A binder for this site must cover greasy helical surfaces interspersed with acidic and basic side chains, and burying a charge without a partner costs energy. The target is the C-terminal domain-containing protein of a TetR family transcriptional regulator from Corynebacterium, and the binder is an 83-residue miniprotein. Every structure and verdict here comes from computation, not from an assay.

Target sequence: MAEALLPLTEERVRESRVWLAFLHWSVNDPELAAIHHRSASELREGLRDAIAGAQRTGEVAEASDPEHEALALMSYIDGLTVEAVTTGEMYPPATVRTLLDVYLDRLFVTAPVGSGDPGDPDGSGDIR

Starting binder: GKSFYEEIIDFFIFHGYLRNHRGKPSIEAIEVLTDRALKDPDKRKESKEKLKAFLSLKSSFLIDDLKKSDFYPDLIKILAEDD

In silico complex, binder last:
Amino acid sequence: MAEALLPLTEERVRESRVWLAFLHWSVNDPELAAIHHRSASELREGLRDAIAGAQRTGEVAEASDPEHEALALMSYIDGLTVEAVTTGEMYPPATVRTLLDVYLDRLFVTAPVGSGDPGDPDGSGDIR
Amino acid sequence: GKSFYEEIIDFFIFHGYLRNHRGKPSIEAIEVLTDRALKDPDKRKESKEKLKAFLSLKSSFLIDDLKKSDFYPDLIKILAEDD
Repeated sequence: MAEALLPLTEERVRESRVWLAFLHWSVNDPELAAIHHRSASELREGLRDAIAGAQRTGEVAEASDPEHEALALMSYIDGLTVEAVTTGEMYPPATVRTLLDVYLDRLFVTAPVGSGDPGDPDGSGDIR
Repeated sequence: GKSFYEEIIDFFIFHGYLRNHRGKPSIEAIEVLTDRALKDPDKRKESKEKLKAFLSLKSSFLIDDLKKSDFYPDLIKILAEDD
């Protein structure tokens, strides 16, 4: 399930390294920056739509802001990717999967937020 | 069964994220640099160095998609030329 999010295979690591090289050059190259901005915007929109739909089914708290949650999820996945391919000794595949799973468990109400008891509301986003 | 958003998250992430969000922009960047190397003599050397850096990473996804692209003959031409 989480394998598609993260560079957990040799080929995925190579793909992620190519992306990091692109990202590096895009910082000071307006044509490359435009490519990145377009791609990042498309991904954020897709994640926002997925999260908003999960709110309608009660899987994500109604009070959550799907735009902010999409940005947060994107940022988390990108950060895990950067670490997995640059400091991979500290981020073996099992650790990366666990970190993503823990994050997703907090976002989706199909698992207890933080614990099994502290009054996790039914998608209301009322966090104690 | 799986909830609607588990299915969408799995599909979006599993089948699309690395190819469509990271791979395709990387291919577009290679196209931009190839075109720049062909058309701008002042930036040719720098653009070729970036192209060589991308290709040294040896992603099979990258190589397969590059061979299918319309600009691939130009890329090969640029890389074969001595500066």

Each candidate is built on the incumbent, the best design so far, and replaces it only if predicted to be better. Swapped residues are the binder's, and the partners they touch are the target's.

Q: Arg36 forms salt bridges with Asp29 and Glu31, while Ser59 hydrogen-bonds to Glu11 and touches Arg14. What happens to binding with p.Arg36Lys/p.Ser59Gln?

A: It probably deteriorates sharply. Lys36 keeps both bridges, but Gln59 loses the Glu11 bond, as does the backbone of binder Phe61. Disruption around Glu11 is the likelier cause.

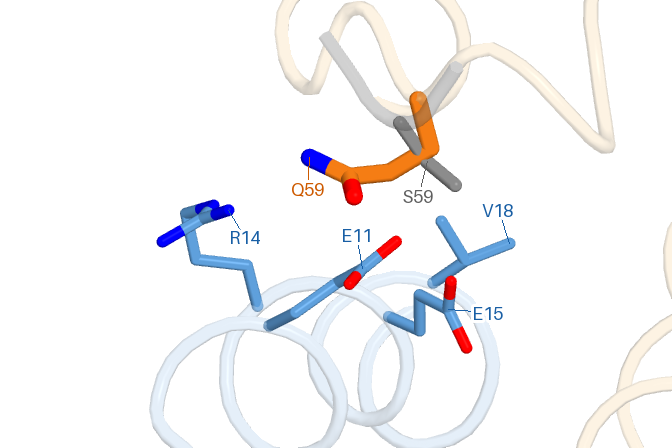
The p.Ser59Gln swap beside target Glu11, Arg14, Glu15 and Val18, with the old side chain gray, the new one orange and target residues blue. Each close-up shows one of several predicted models, with close polar atoms joined by dashes; a bond that most other predictions lack is treated as absent in the text.

Q: Glu28 rests on Ile35 and pairs with Arg38. Is the binder improved by p.Glu28Asp?

A: It appears not; predicted binding holds level. The shorter acid keeps Ile35 but loses the salt bridge, which seems dispensable.

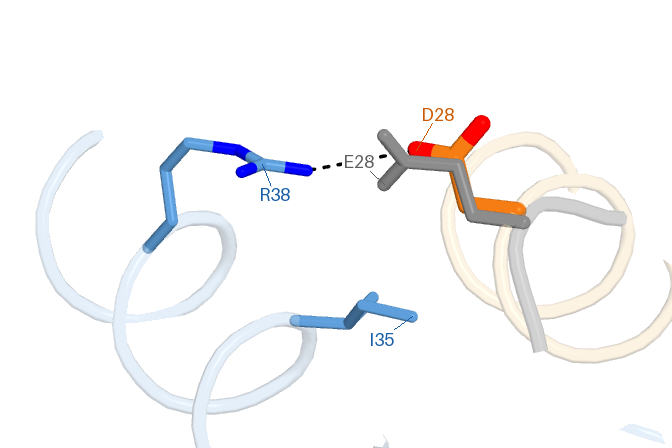
The p.Glu28Asp swap with target Ile35 and Arg38.

Q: Ser60 hydrogen-bonds to Glu11 through backbone and side chain. Is the p.Ser60Asp variant a stronger binder or a weaker one?

A: Neither, by prediction. Asp60 loses those bonds and puts like charges together. New contacts from binder Phe4 to Gly53, Ala54 and Thr57 may compensate.

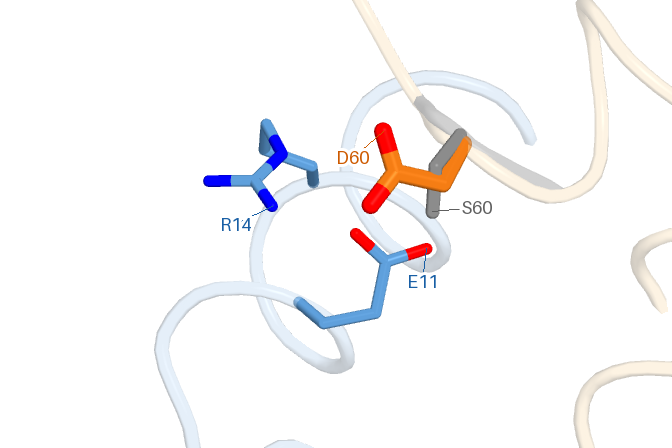
The p.Ser60Asp swap with target Glu11 and Arg14.

Q: Asp10 touches Met1, and Pro25 lies against Phe22 and Ser39. How does binding respond to p.Asp10Phe/p.Pro25Gly?

A: It probably stays level. Phe10 finds Leu100 and Leu104, while Gly25 only grazes the target, so gain and loss may cancel.

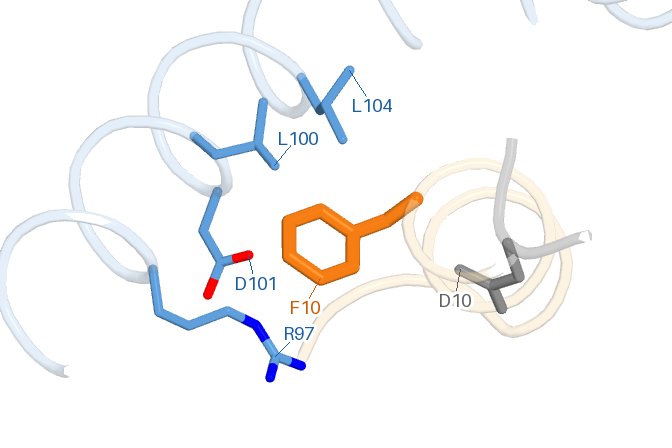
The p.Asp10Phe swap, old binder overlaid on the new pose, with target Arg97, Leu100, Asp101 and Leu104.

Q: Leu18 touches Arg12, Lys50 meets Trp25 and Asp29, and Phe54 covers Val18, Ala21, Phe22 and Trp25. Does p.Leu18Met/p.Lys50Ala/p.Phe54Tyr improve the binder?

A: It appears not; predicted binding worsens. The binder repositions, Met18 scarcely reaches Arg12, Ala50 cannot pair with Asp29, and Tyr54 loses Ala21. A hydroxyl may suit that greasy patch poorly, though no swap is isolated.

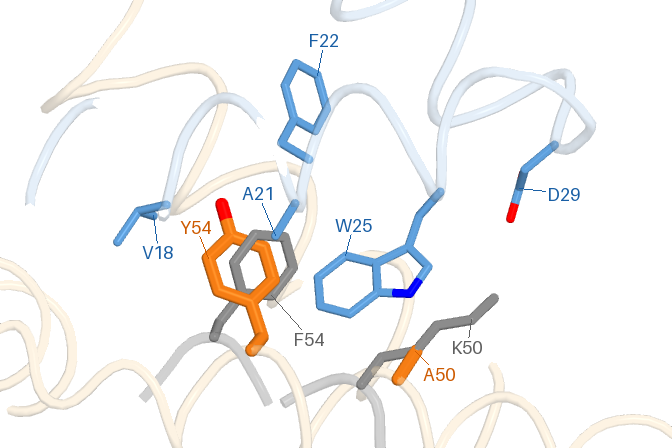
The p.Lys50Ala/p.Phe54Tyr swaps with target Val18, Ala21, Phe22, Trp25 and Asp29.

Q: Phe54 covers that same patch, Ser60 and Phe61 hydrogen-bond to Glu11, and Phe61 also touches Glu15. Is p.Phe54His/p.Ser60Thr/p.Phe61Tyr stronger or weaker than the incumbent?

A: Weaker, in the model. His54 retains only Phe22 and Trp25, and neither Thr60 nor Tyr61 bonds to Glu11. Both losses could contribute.

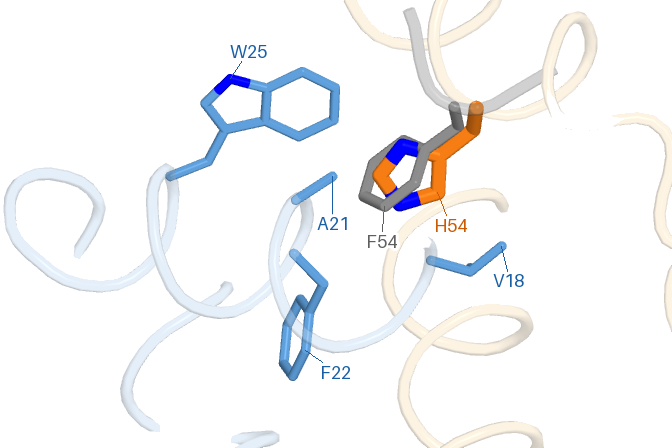
The p.Phe54His swap with target Val18, Ala21, Phe22 and Trp25.

Q: Phe14 leans on Ala4. What does p.Phe14Ala do to binding?

A: Binding probably improves, making this the incumbent. Ala14 has no lasting contact, but the binder resettles with its Phe4 against Ile51, Ala54 and Val60. Removing the ring may permit a better seat for the first helix.

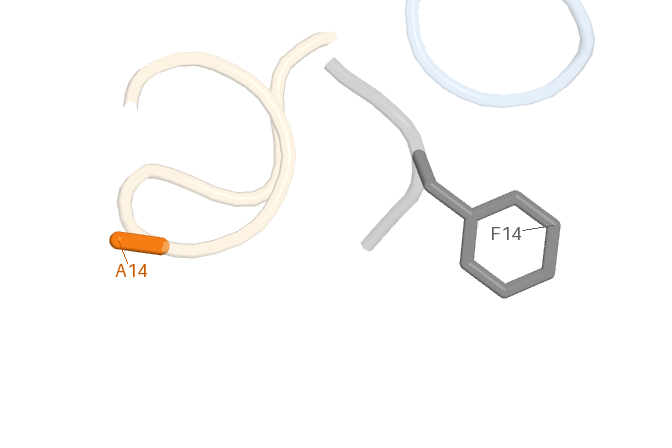
The p.Phe14Ala swap, old binder overlaid on the new pose, with no target residue near enough to draw.

Q: Ile9 touches Met1 and Leu5, Ser26 brushes Val18, Trp19 and Phe22, and Lys50 meets Trp25 and Asp29. Is p.Ile9Val/p.Ser26Ala/p.Lys50Asp an improvement?

A: Apparently not; modelled binding worsens. Val9 loses Leu5, Ala26 remains marginal, and Asp50 hydrogen-bonds to Trp25 but gives up the salt bridge. Thinner packing and an acid near Asp29 may share the blame.

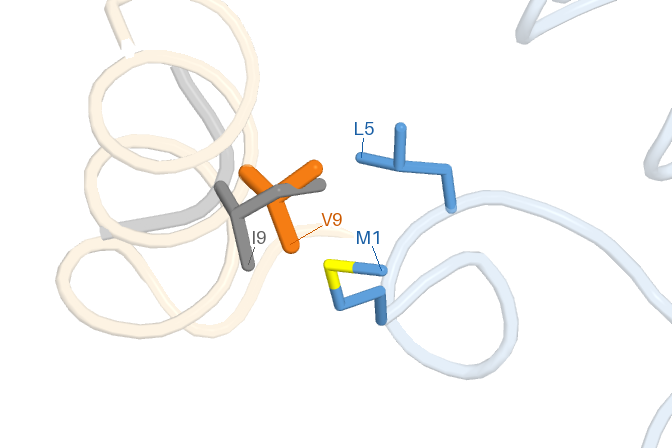
The p.Ile9Val swap with target Met1 and Leu5.

Q: Phe11 sits on Gly46 and Leu47. Arg22 lies against Trp19 and bonds to Asp78 and Thr81, and Lys50 still meets Trp25 and Asp29. Is p.Phe11His/p.Arg22Gln/p.Lys50Leu stronger or weaker?

A: Much weaker, by prediction. The binder moves, His11 adds Leu43, and Leu50 trades Asp29 for Ala21. Gln22 holds nothing steadily, and vacating the Trp19 site is a plausible cost.

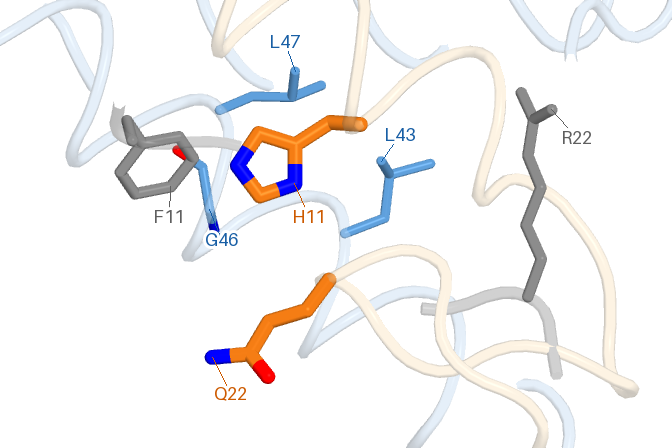
The p.Phe11His/p.Arg22Gln swaps, old binder overlaid on the new pose, with target Leu43, Gly46 and Leu47.

Q: Tyr5 now touches Leu104 and Phe108, Gly23 has no steady partner, and Phe61 meets Glu11 and Glu15. What happens with p.Tyr5Ile/p.Gly23Ile/p.Phe61Ser?

A: Binding probably improves, and all three swaps enter the incumbent. Ile5 keeps both partners, Ile23 reaches Glu15, and Ser61 adds hydrogen bonds to both glutamates. A small hydroxyl plausibly suits these acids, though the credit cannot be divided. Binder Lys50 loses its salt bridge, which is evidently not essential.

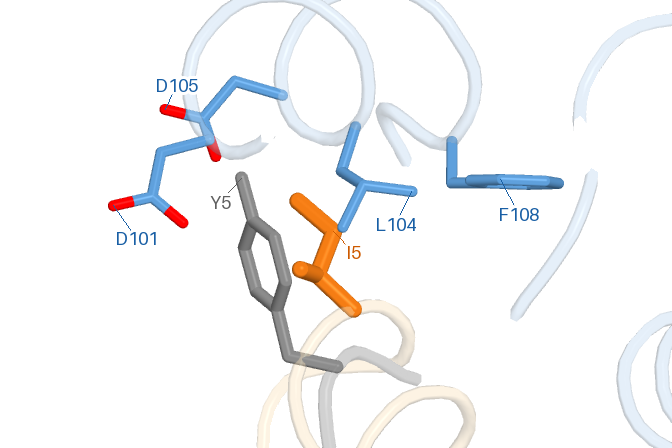
The p.Tyr5Ile swap with target Asp101, Leu104, Asp105 and Phe108.

Q: Ala29 faces Phe22, and Leu62 rests on Val18. Is the binder improved by p.Ala29Tyr/p.Leu62Thr?

A: It appears not; predicted binding falls steeply. Tyr29 adds Leu32 and Ile35, but binder Pro25 loses target Phe22, and Thr62 leaves Val18. Crowding and lost hydrophobic cover are both possible reasons.

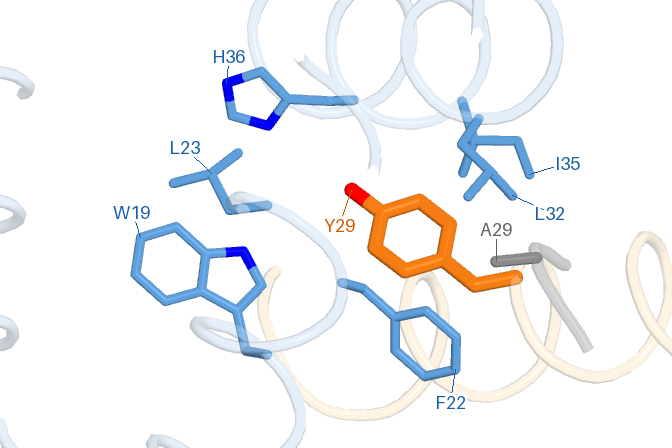
The p.Ala29Tyr swap with target Trp19, Phe22, Leu32 and Ile35.

Q: With Leu62 on Val18 in the incumbent, is p.Leu62Arg alone stronger or weaker?

A: Weaker, in the model. Arg62 still reaches Val18, but binder Ser59 and Ser61 lose packing against Arg14 and Glu15. A long, charged chain seems a poor substitute for leucine on this nonpolar spot.

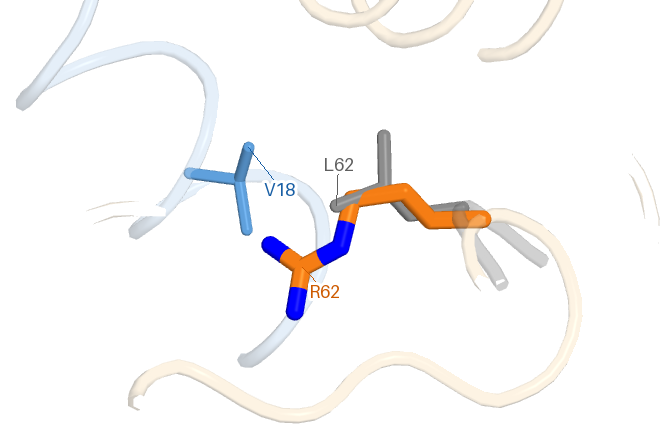
The p.Leu62Arg swap with target Val18.

Q: Leu18 touches Ala4, Leu5 and Arg12, and Arg36 bridges to Asp29 and Glu31. What becomes of binding with p.Leu18Gln/p.Arg36Tyr?

A: It probably stays level. Gln18 keeps only Arg12, while Tyr36 touches both acids and hydrogen-bonds to Asp29, apparently standing in for the charge.

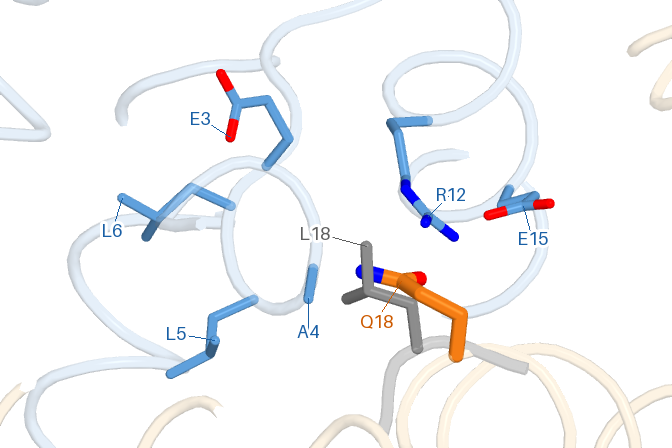
The p.Leu18Gln swap with target Ala4, Leu5 and Arg12.

Q: Phe4 nestles among Ile51, Ala54, Val60 and Phe108, and Ile5 touches Leu104 and Phe108. Does p.Phe4Ile/p.Ile5Phe help?

A: It appears not; the prediction hardly moves. Ile4 nearly disengages, but Phe5 reaches Ala50 and Ala54 and bonds to Glu59 through its backbone. One ring may substitute for the other.

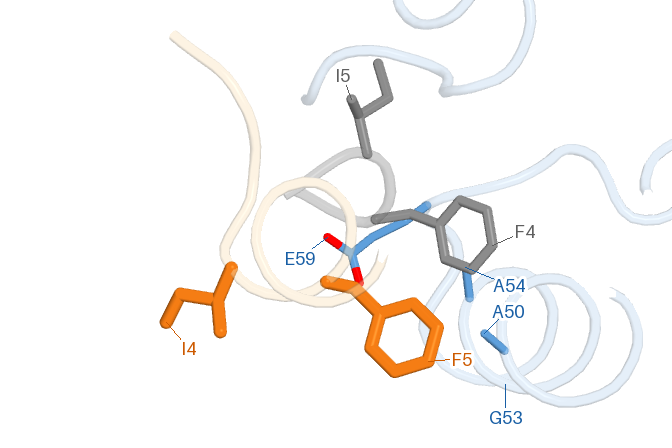
The p.Phe4Ile/p.Ile5Phe swaps, old binder overlaid on the new pose, with target Ala50, Gly53, Ala54 and Glu59.

Q: Tyr17 lies on Leu43 and Ile77, and Leu57 on Arg17 and Val18. Is p.Tyr17Asp/p.Leu57Met stronger or weaker?

A: Neither; it is predicted to bind equivalently. Met57 adds Ala21, while Asp17 merely skims Ala4. The contacts do not explain why losing the ring costs so little.

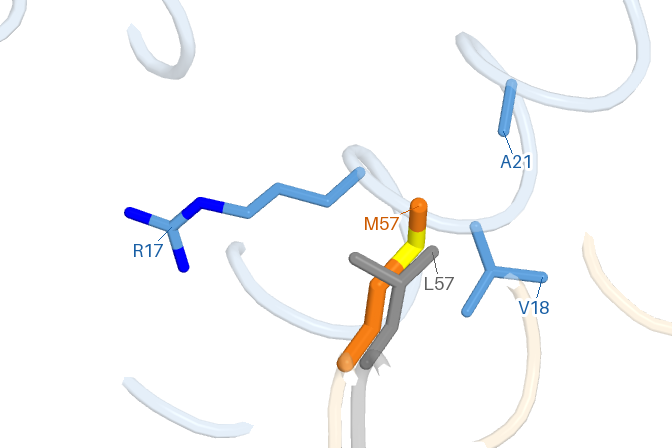
The p.Leu57Met swap with target Arg17, Val18 and Ala21.

Q: Phe11 touches Gly46, Leu18 touches Ala4, Leu5 and Arg12, and Tyr72 has no steady partner. How does binding fare with p.Phe11Tyr/p.Leu18Pro/p.Tyr72Phe?

A: It probably stays level. Tyr11 adds Leu47, Pro18 keeps only Arg12, and Phe72 remains uninvolved. Leucine's extra contacts again seem expendable.

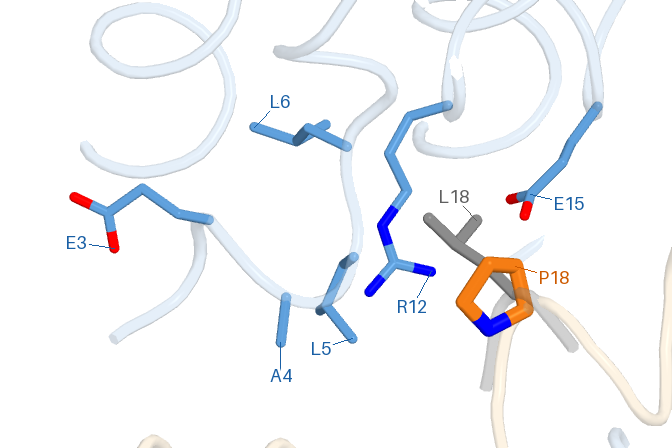
The p.Leu18Pro swap with target Ala4, Leu5 and Arg12.

Q: Leu18 has those same partners, and Arg22 engages Trp19, Asp78 and Thr81. Is the binder improved by p.Leu18Pro/p.Arg22Phe?

A: It appears so; predicted binding rises, and both swaps join the incumbent. Pro18 touches Arg12, while Phe22 forgoes the salt bridge and fits against Glu15, Ser16, Trp19 and Thr81. Since proline brought no gain in the previous candidate, aromatic packing is the likelier source, though it is not tested alone.

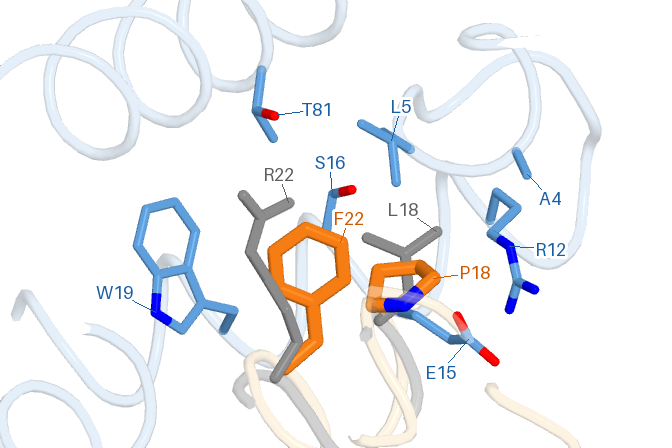
The p.Leu18Pro/p.Arg22Phe swaps with target Arg12, Glu15, Ser16, Trp19 and Thr81.

Q: Ser26 brushes Val18, Trp19 and Phe22, and Ser61 hydrogen-bonds to Glu11 and Glu15. Is p.Ser26Arg/p.Ser61Lys stronger or weaker?

A: Far weaker, by prediction. Arg26 meets Val18, which binder Ile23 loses, and Lys61 makes no lasting contact despite its complementary charge. Geometry probably matters more than charge beside these glutamates.

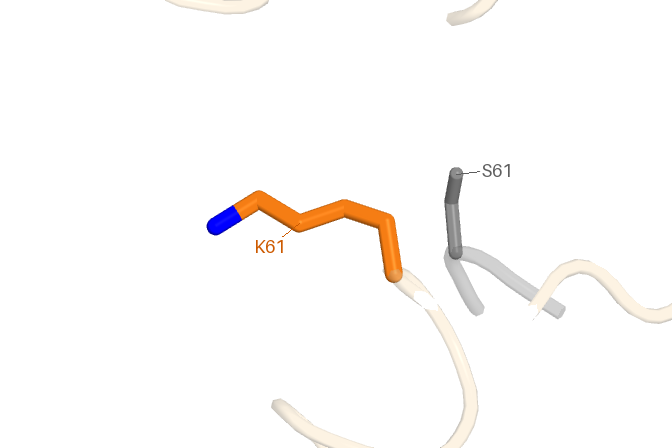
The p.Ser61Lys swap, old binder overlaid on the new pose, with no target residue near enough to draw.

Q: Ile8 touches Leu47, and Phe11 spans Leu43, Gly46, Leu47 and Ala50. What happens to binding with p.Ile8Leu/p.Phe11Ser?

A: It probably stays level. Leu8 reaches Leu73 instead, and Ser11 hydrogen-bonds to the backbone of Gly46. New bonds from binder Tyr17 to Leu5 and binder Lys58 to Arg14 may offset the missing ring.

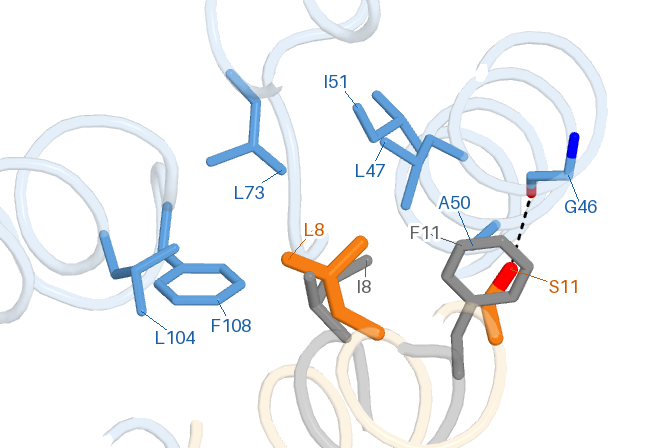
The p.Ile8Leu/p.Phe11Ser swaps with target Gly46, Leu47, Ala50 and Leu73.

The best design carries p.Tyr5Ile/p.Phe14Ala/p.Leu18Pro/p.Arg22Phe/p.Gly23Ile/p.Phe61Ser. It is predicted to bind far better than the starting binder, with a confidently modelled interface.

Final binder: GKSFIEEIIDFFIAHGYPRNHFIKPSIEAIEVLTDRALKDPDKRKESKEKLKAFLSLKSSSLIDDLKKSDFYPDLIKILAEDD

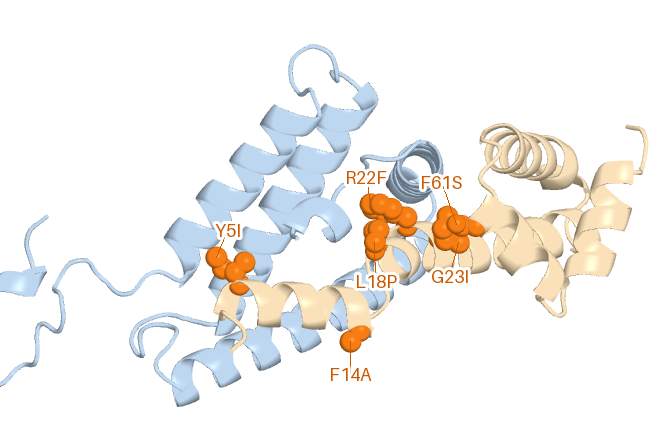
The whole final complex, with the target pale blue, the binder pale orange and side chains that differ from the start as orange spheres.

The predictions favor hydrophobic cover over much of this target. The binder's first helix supplies it through Phe4, Ile5, Ile8, Phe11 and Phe12, across target Leu43, Leu47, Ile51, Leu104 and Phe108, with some freedom in side-chain choice and with alanine preferred to phenylalanine at 14. Binder Phe22 lies against target Trp19, binder Phe54 over target Val18, Ala21, Phe22 and Trp25, and binder Leu62 on target Val18. The favored polar anchor is the run of binder serines at 59 to 61, bonded to target Glu11 and, from 61, Glu15. Individual salt bridges appear replaceable.

The clearest swap to avoid is arginine at binder position 62. On the less certain evidence of combined swaps, the predictions also disfavor long side chains at 59 or 61, polar rings at 54, glutamine at 22, threonine at 62, added bulk at 26 or 29, and replacing the lysine at 50.